The target is a translation elongation factor EFG/EF2 domain-containing protein, and the binder is a 77-residue minibinder.

Target sequence: MRPILTPARPSRERARPPTAARARPDYRGPVQQEPSFPPRPLRDVRAVYARQAGCPADFAEITVDFEPGEPGVAFEVHADLRTRDFLAPEELTAYQQAVALGIREELTALEAAHPVAVAAVLRALGIHEVDSHAGAFRHAGRLAVRRALTLAYGPPPRPKRRRPRLGR

Starting binder sequence: QEYTLTDLFIYFFRMSIEDAADFLEDLFEEYDEEFQEDLLLLFYQARANPPFAEIFRRAKRIYRRHRRRRRRRRRRR

This is the structural model for those sequences.
């Protein structure tokens, strides 16, 4: 059994059960076994990266399926990949690789404390007509993972607005 | 609301730094010192990732403030 709170390297676990179980009745500590990401198929995850500053070349749109799979991260391009016009084969390959890199970067960061066993399947890829570049698709890959995490686990809690503690 | 450290890691992974800092304040007010130390260890172990380096720095500052408050309260009691 490996504790989920292991540092960013997916190596041998050295964590001990923490004393955090004494903090609250339902606090279970860092040695919990959790189902792998994704806990279920997450289909048609759409991500759009668009930077407003400067040239609109920073636009990338992707659609990705995240399927439960073997431990680690597999990346696949669906045989029926939908693309927009105006993609040279070399550009299409570069953008697919950039998407894969962005997805792998984000899921490798997640693996620091949560098991990952996923096949990410690229279903659609689009540009918006001005110079796109691999960096935009790399960002879109990262956004797709964050979108998938929200679908799987819900949005992060919003912090309470803290009130000043005057006169304490 | 009750959290495991794994839940918290996945939540912090997706937060802006400012939202993370506000959420840390809420957690430190609600949970005891042992939980706070476990959370610090979580961020320390993840600090190689730049967002968590900043979260760790913020968490240390908050922890030190709460520890000082606890020591002052114990002296007065």

Every structure and every binding effect described here is computed, not measured, and any of them could be wrong.

## Ile10 to Val, Phe23 to Met, Glu34 to Pro

Introducing Ile10 to Val, Phe23 to Met and Glu34 to Pro into the binder decreases its predicted affinity for the target. Ile10 sits in helix 1, Phe23 in helix 2 and Glu34 in helix 3. Neither the starting design nor this variant is placed reliably on the target, so there are no contacts to compare. One possible factor is the proline, which tends to disrupt a helix. The parent sequence stays as it was.

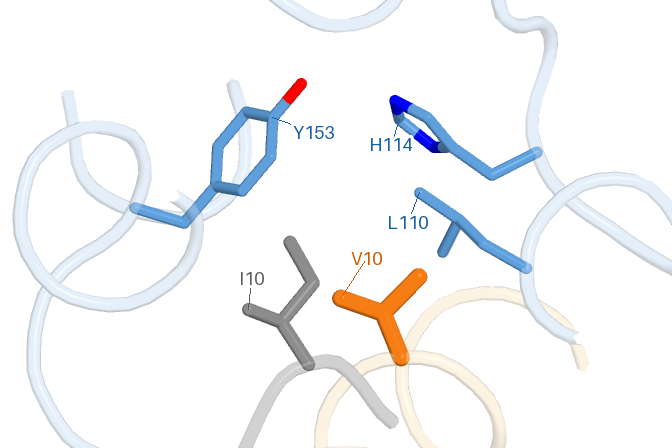
Close-up of Ile10 to Val, with the old side chain in gray, the new one in orange and target residues Leu110, His114 and Tyr153 in blue. Each close-up shows one of several predicted models, with close polar atoms joined by dashes; a bond that most other predictions lack is treated as absent in the text.

## Leu5 to Phe, Phe13 to Leu, Leu42 to Phe

On this prediction, Leu5 to Phe, Phe13 to Leu and Leu42 to Phe would together make binding weaker. The first two positions are in helix 1 and the third is in helix 3. All three substitutions trade one nonpolar side chain for another, so they change size and shape more than polarity. Again the model settles on no dependable binding position before or after, and the contacts cannot explain the result. The parent sequence is kept.

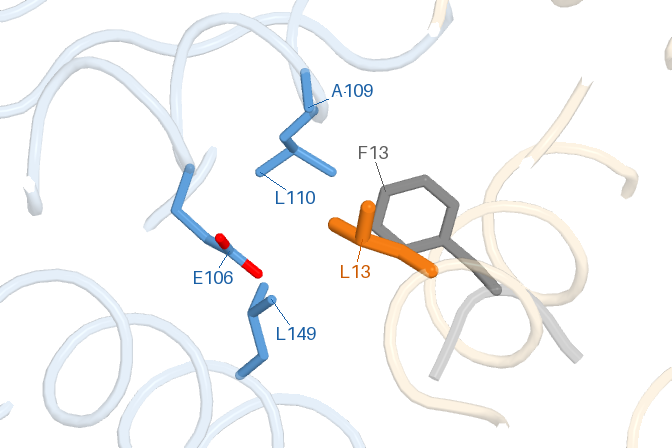
Close-up of Phe13 to Leu, with target residues Glu106, Ala109, Leu110 and Leu149.

## Arg14 to Ala, Asp32 to Ala, Asn49 to Glu

Once Arg14 to Ala, Asp32 to Ala and Asn49 to Glu are made, the modelled interaction with the target is undermined. Arg14 is in helix 1, while Asp32 and Asn49 are in loops. The set removes one positive and one negative charge and adds a negative one elsewhere. With no trustworthy pose on either side of the comparison, the cause stays open. None of the three is carried forward.

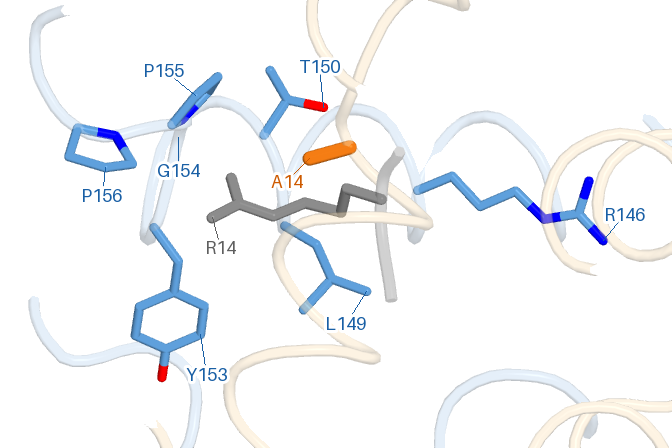
Close-up of Arg14 to Ala, with target residues including Arg146, Leu149, Thr150 and Pro156.

## Phe13 to Met, Asp22 to Asn, Glu29 to Asp

Introducing Phe13 to Met, Asp22 to Asn and Glu29 to Asp into the binder increases its predicted affinity for the target. A confident pose now appears. Met13, in helix 1, lies against the target's Ala109, Leu110 and Leu149. In helix 2, Asn22 touches the target's Pro159 and Arg162, and Asp29 forms a salt bridge with Arg162. The chemistry is sensible at each site, perhaps most simply at position 29, where a negative side chain meets a positive one. Glutamate is negative too, however, and the three changes arrive together, so none can be credited alone. All three join the parent sequence.

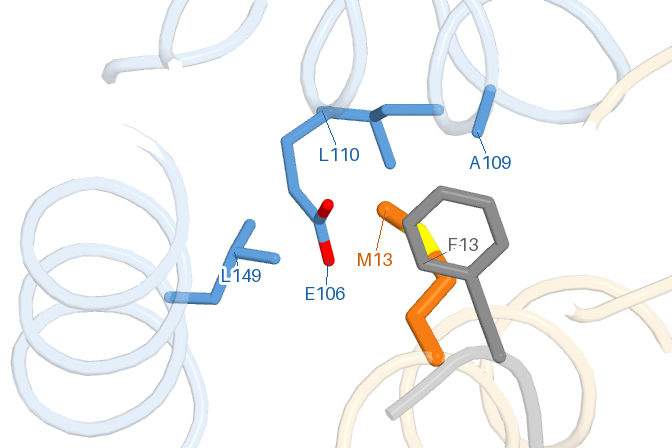
Close-up of Phe13 to Met, with target residues Glu106, Ala109, Leu110 and Leu149.

## Ile10 to Leu, Asp38 to Glu

On this prediction, Ile10 to Leu and Asp38 to Glu would make binding weaker. In the parent, Ile10 nestles among the target's Leu110, His114, Leu149 and Tyr153, while Asp38, in helix 3, pairs with the target's Arg24. The variant loses its reliable placement, so both sets of contacts disappear from view. Polarity and charge are conserved at both positions, which suggests that side-chain shape or length matters here. The parent sequence stands.

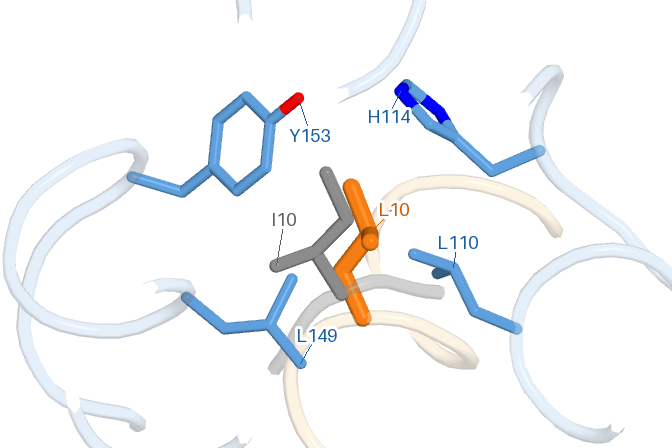
Close-up of Ile10 to Leu, with target residues Leu110, His114, Leu149 and Tyr153.

## Asp7 to Gln

Once Asp7 to Gln is made, the interaction with the target is strengthened, according to the model. Position 7 is in helix 1, and neither the aspartate nor the glutamine holds a lasting contact with the target. The substitution removes a negative charge and the whole pose shifts, but the contacts do not show why that helps. Gln7 is carried forward.

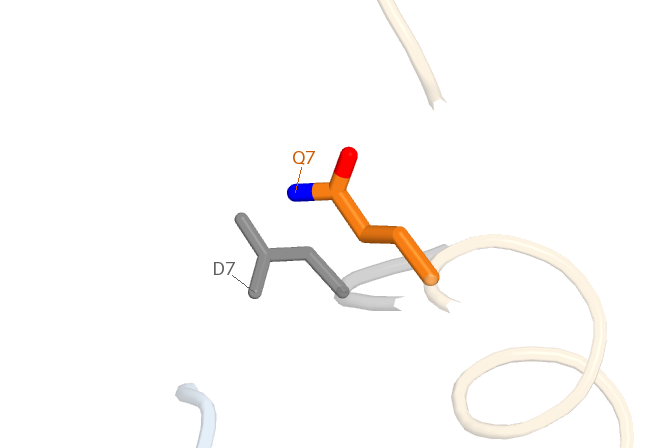
Close-up of Asp7 to Gln, with no target residue close enough to be drawn.

## Tyr31 to Asn

Introducing Tyr31 to Asn into the binder greatly decreases its predicted affinity for the target. Tyr31 sits in the loop after helix 2, where it lies against the target's Pro17. With asparagine there, the model no longer finds a dependable pose. A likely reason is that a small polar side chain cannot replace the broad aromatic surface that tyrosine offers a proline. The parent sequence keeps its tyrosine.

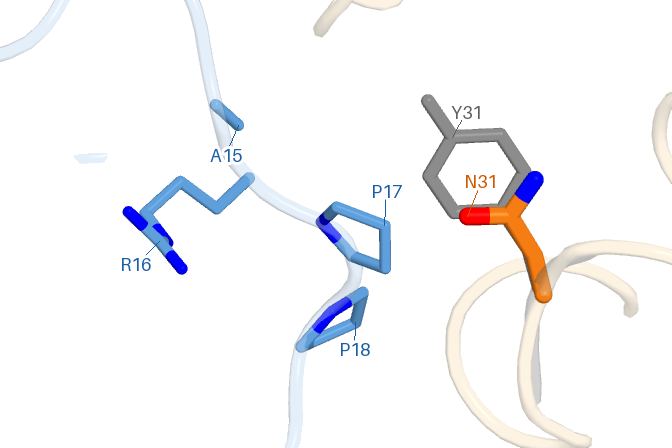
Close-up of Tyr31 to Asn, with the variant laid onto the earlier design's pose and target residues Ala15, Arg16, Pro17 and Pro18.

## Arg14 to Leu, Ala59 to Gly, His66 to Met

On this prediction, Arg14 to Leu, Ala59 to Gly and His66 to Met would make binding stronger. Arg14 touches the target's Arg146, Leu149 and Pro156, and its side chain hydrogen-bonds to Thr150 and to the backbone of Leu149 and Gly154. Leu14 gives up those side-chain hydrogen bonds but keeps all three packing partners, and its backbone now hydrogen-bonds to Arg146. Leucine may suit the site because it removes a positive charge beside the target's Arg146 while keeping enough bulk to pack.

Positions 59 and 66, in helix 4, have no steady contact with the target in either version. The pose also shifts: Thr6 reaches the target's Glu34, while Met13 loses Leu149 and Ile10 loses His114. The gain therefore belongs to the set, and all three substitutions are carried forward.

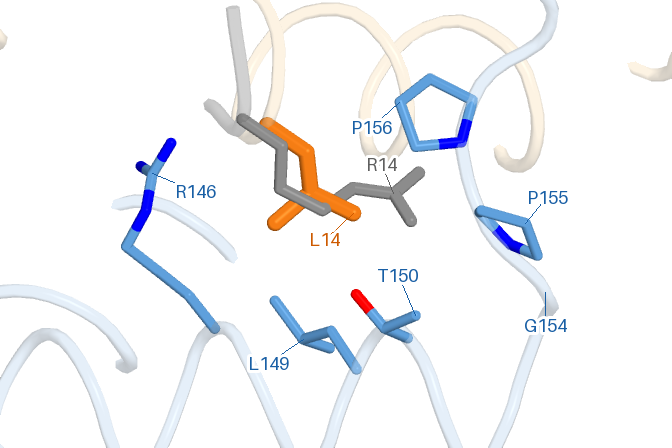
Close-up of Arg14 to Leu, with target residues including Arg146, Leu149, Thr150 and Pro156.

## Leu41 to His, Leu42 to His

Once Leu41 to His and Leu42 to His are made, the predicted interaction with the target is undermined. Both residues are in helix 3. Leu42 rests against the target's Ala113, and Leu41 just grazes Tyr27. Neither histidine holds a steady contact, and Phe9 of the binder also loses the target's Leu110 as the pose moves. Histidine is more polar than leucine, which probably makes it a poorer partner for Ala113. Both leucines stay.

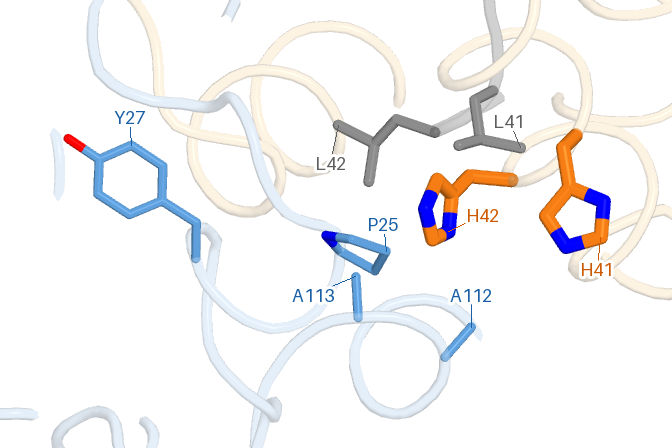
Close-up of Leu41 to His and Leu42 to His, with target residues Pro25, Tyr27, Ala112 and Ala113.

## Asn22 to Leu, Tyr44 to Leu

Introducing Asn22 to Leu and Tyr44 to Leu into the binder decreases its predicted affinity for the target. Asn22 touches the target's Pro159; Leu22 touches Pro159 and Arg161. Tyr44, in helix 3, has no steady target contact, and nor does its replacement.

The shifted pose even gains salt bridges from Asp26 and Asp29 to the target's Arg161, though Phe23 loses Pro159. The contact changes are mixed and do not account for the decline. The parent sequence is unchanged.

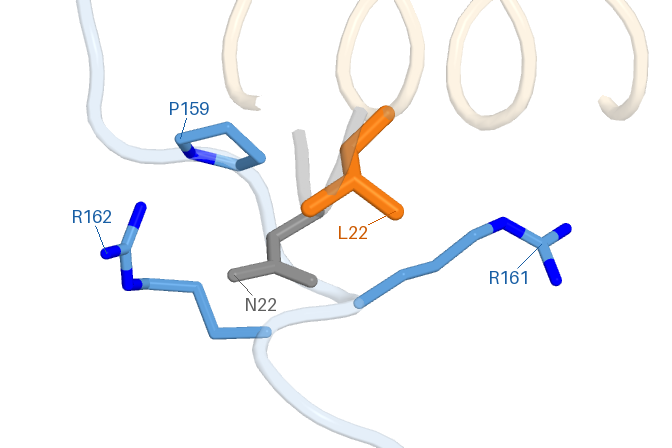
Close-up of Asn22 to Leu, with target residues Pro159, Arg161 and Arg162.

## Met13 to Phe

On this prediction, Met13 to Phe would make binding weaker. This restores the starting residue at position 13, and here it is tested alone. Phe13 keeps methionine's contacts with the target's Glu106, Ala109 and Leu110, keeps the backbone hydrogen bond to Arg146 and adds Leu149. Elsewhere, Glu25 loses Arg162 and Asn49 loses Ala109. The larger, stiffer ring may be harder to accommodate without disturbing its surroundings. Met13 remains.

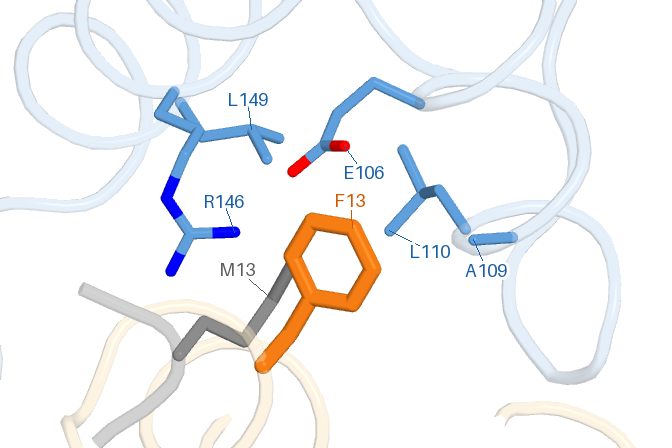
Close-up of Met13 to Phe, with target residues Glu106, Ala109, Leu110, Arg146 and Leu149.

## Ile10 to Val, Asn22 to Asp

Once Ile10 to Val and Asn22 to Asp are made, the modelled interaction with the target is strengthened. Val10 gives up the target's Leu110 but still rests against Leu149 and Tyr153. Asp22, the starting residue at that position, keeps Pro159 and adds Arg161, where its negative charge plausibly suits the arginine.

Around them, Thr6 gains a hydrogen bond to the target's His114 and contact with Tyr153, and Met13 regains Leu149. Thr6 loses Glu34, and Glu25 loses Arg162. The two substitutions are not separated, and both enter the parent sequence.

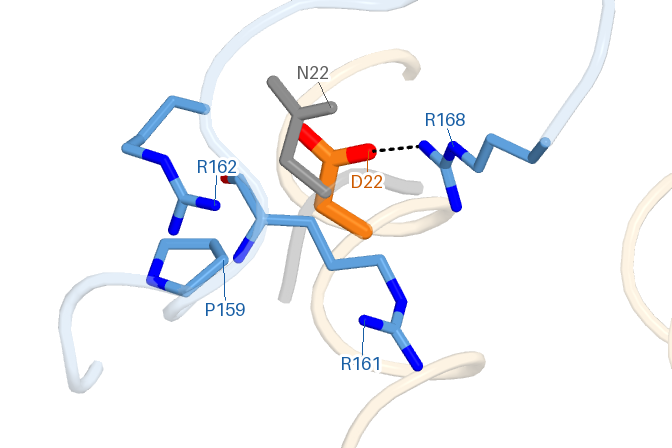
Close-up of Asn22 to Asp, with target residues Pro159, Arg161, Arg162 and Arg168.

## Leu8 to Glu, Val10 to Ala

Introducing Leu8 to Glu and Val10 to Ala into the binder greatly decreases its predicted affinity for the target. Val10 contacts the target's Leu149 and Tyr153, whereas Leu8, also in helix 1, has no steady target contact. The variant has no reliable pose. Alanine offers less nonpolar surface than valine, which may contribute, but the charge introduced at position 8 could matter as much. Neither substitution is kept.

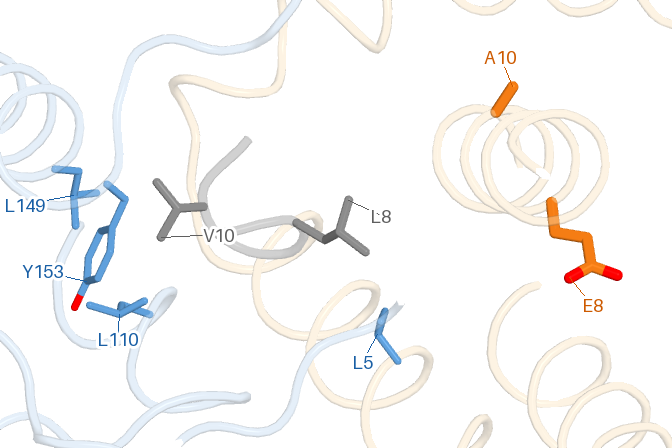
Close-up of Val10 to Ala and Leu8 to Glu, with the variant laid onto the earlier design's pose and target residues Leu5, Leu110, Leu149 and Tyr153.

## Ala20 to Gly, Asp22 to Asn

On this prediction, Ala20 to Gly and Asp22 to Asn would make binding no different, or nearly so. Ala20, in helix 2, has no steady target contact, and nor does glycine. Asn22 keeps the target's Pro159 but touches Arg162 instead of Arg161. Glu25, Asp26 and Asp29 also lose their contacts with Arg161. Such losses might be expected to cost something, so the contacts do not explain the near tie. The parent sequence stays.

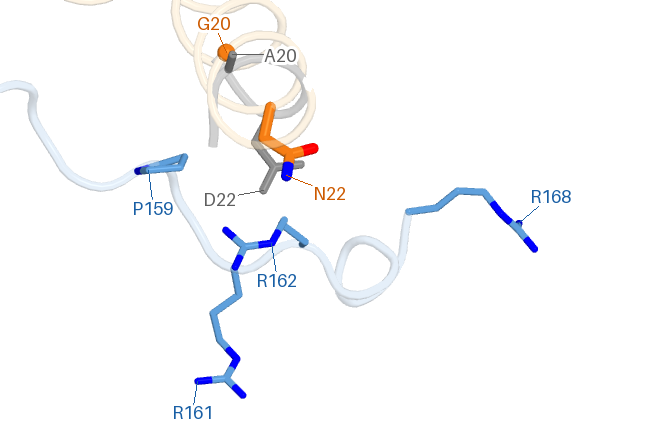
Close-up of Asp22 to Asn and Ala20 to Gly, with target residues Pro159, Arg161, Arg162 and Arg168.

## Asp22 to Asn, Glu25 to Ala

Once Asp22 to Asn and Glu25 to Ala are made, the predicted interaction with the target is undermined. Glu25, in helix 2, both packs against the target's Arg161 and forms a salt bridge with it; Ala25 does neither. Asn22 only brushes Pro159. Met15 also loses Pro157, and Asn49 loses Ala109. The simplest inference is that two fewer negative charges leave the target's arginine poorly matched. The parent sequence is retained.

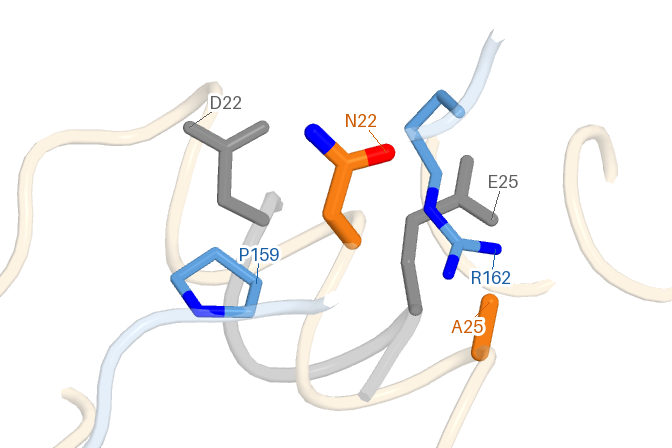
Close-up of Asp22 to Asn and Glu25 to Ala, with the old binder laid onto the new pose and target residues Pro159 and Arg162.

## The best design

The best design is the variant that brought in Val10 and Asp22. It is predicted to bind far better than the starting design, through a confidently modelled interface.

Final binder sequence: QEYTLTQLFVYFMLMSIEDAADFLEDLFDEYDEEFQEDLLLLFYQARANPPFAEIFRRGKRIYRRMRRRRRRRRRRR

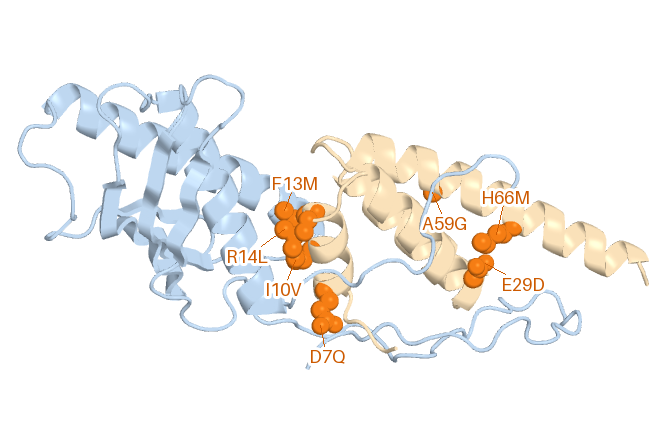
The whole final complex, with the target in pale blue, the binder in pale orange and the side chains that differ from the start as orange spheres.

## What this target wants from a binder

The predictions favor a nonpolar face on helix 1. Phe9, Val10, Met13 and Leu14 meet a target surface that includes Leu110, Ala113, Leu149 and Pro156. Position 13 gives the clearest lesson, because methionine is favored over phenylalanine when the swap is tested alone. Position 10 appears to suit a branched side chain such as valine or isoleucine. Leucine and alanine each appear there only in weaker-ranked variants, but always alongside other changes, and valine itself has one poor showing in the first trial's set. At position 14, leucine looks better suited than alanine, with the same caution.

Helix 2 calls for negative charge. Asp22, Glu25, Asp26 and Asp29 gather around the target's Arg161 in the final model. Removing charge at 22 and 25 together is unfavorable, although asparagine at 22 is tolerated in another pairing, so Glu25 may matter more.

In the loop that follows, Tyr31 should stay aromatic rather than become small and polar; in the final model it lies against the target's Leu5, Thr6 and Pro7. In helix 3, Leu42 supplies nonpolar contact with Ala113, and histidines at 41 and 42 together are best avoided. Thr6 and Tyr11 add hydrogen bonds to the target, but neither was varied, so their importance remains untested.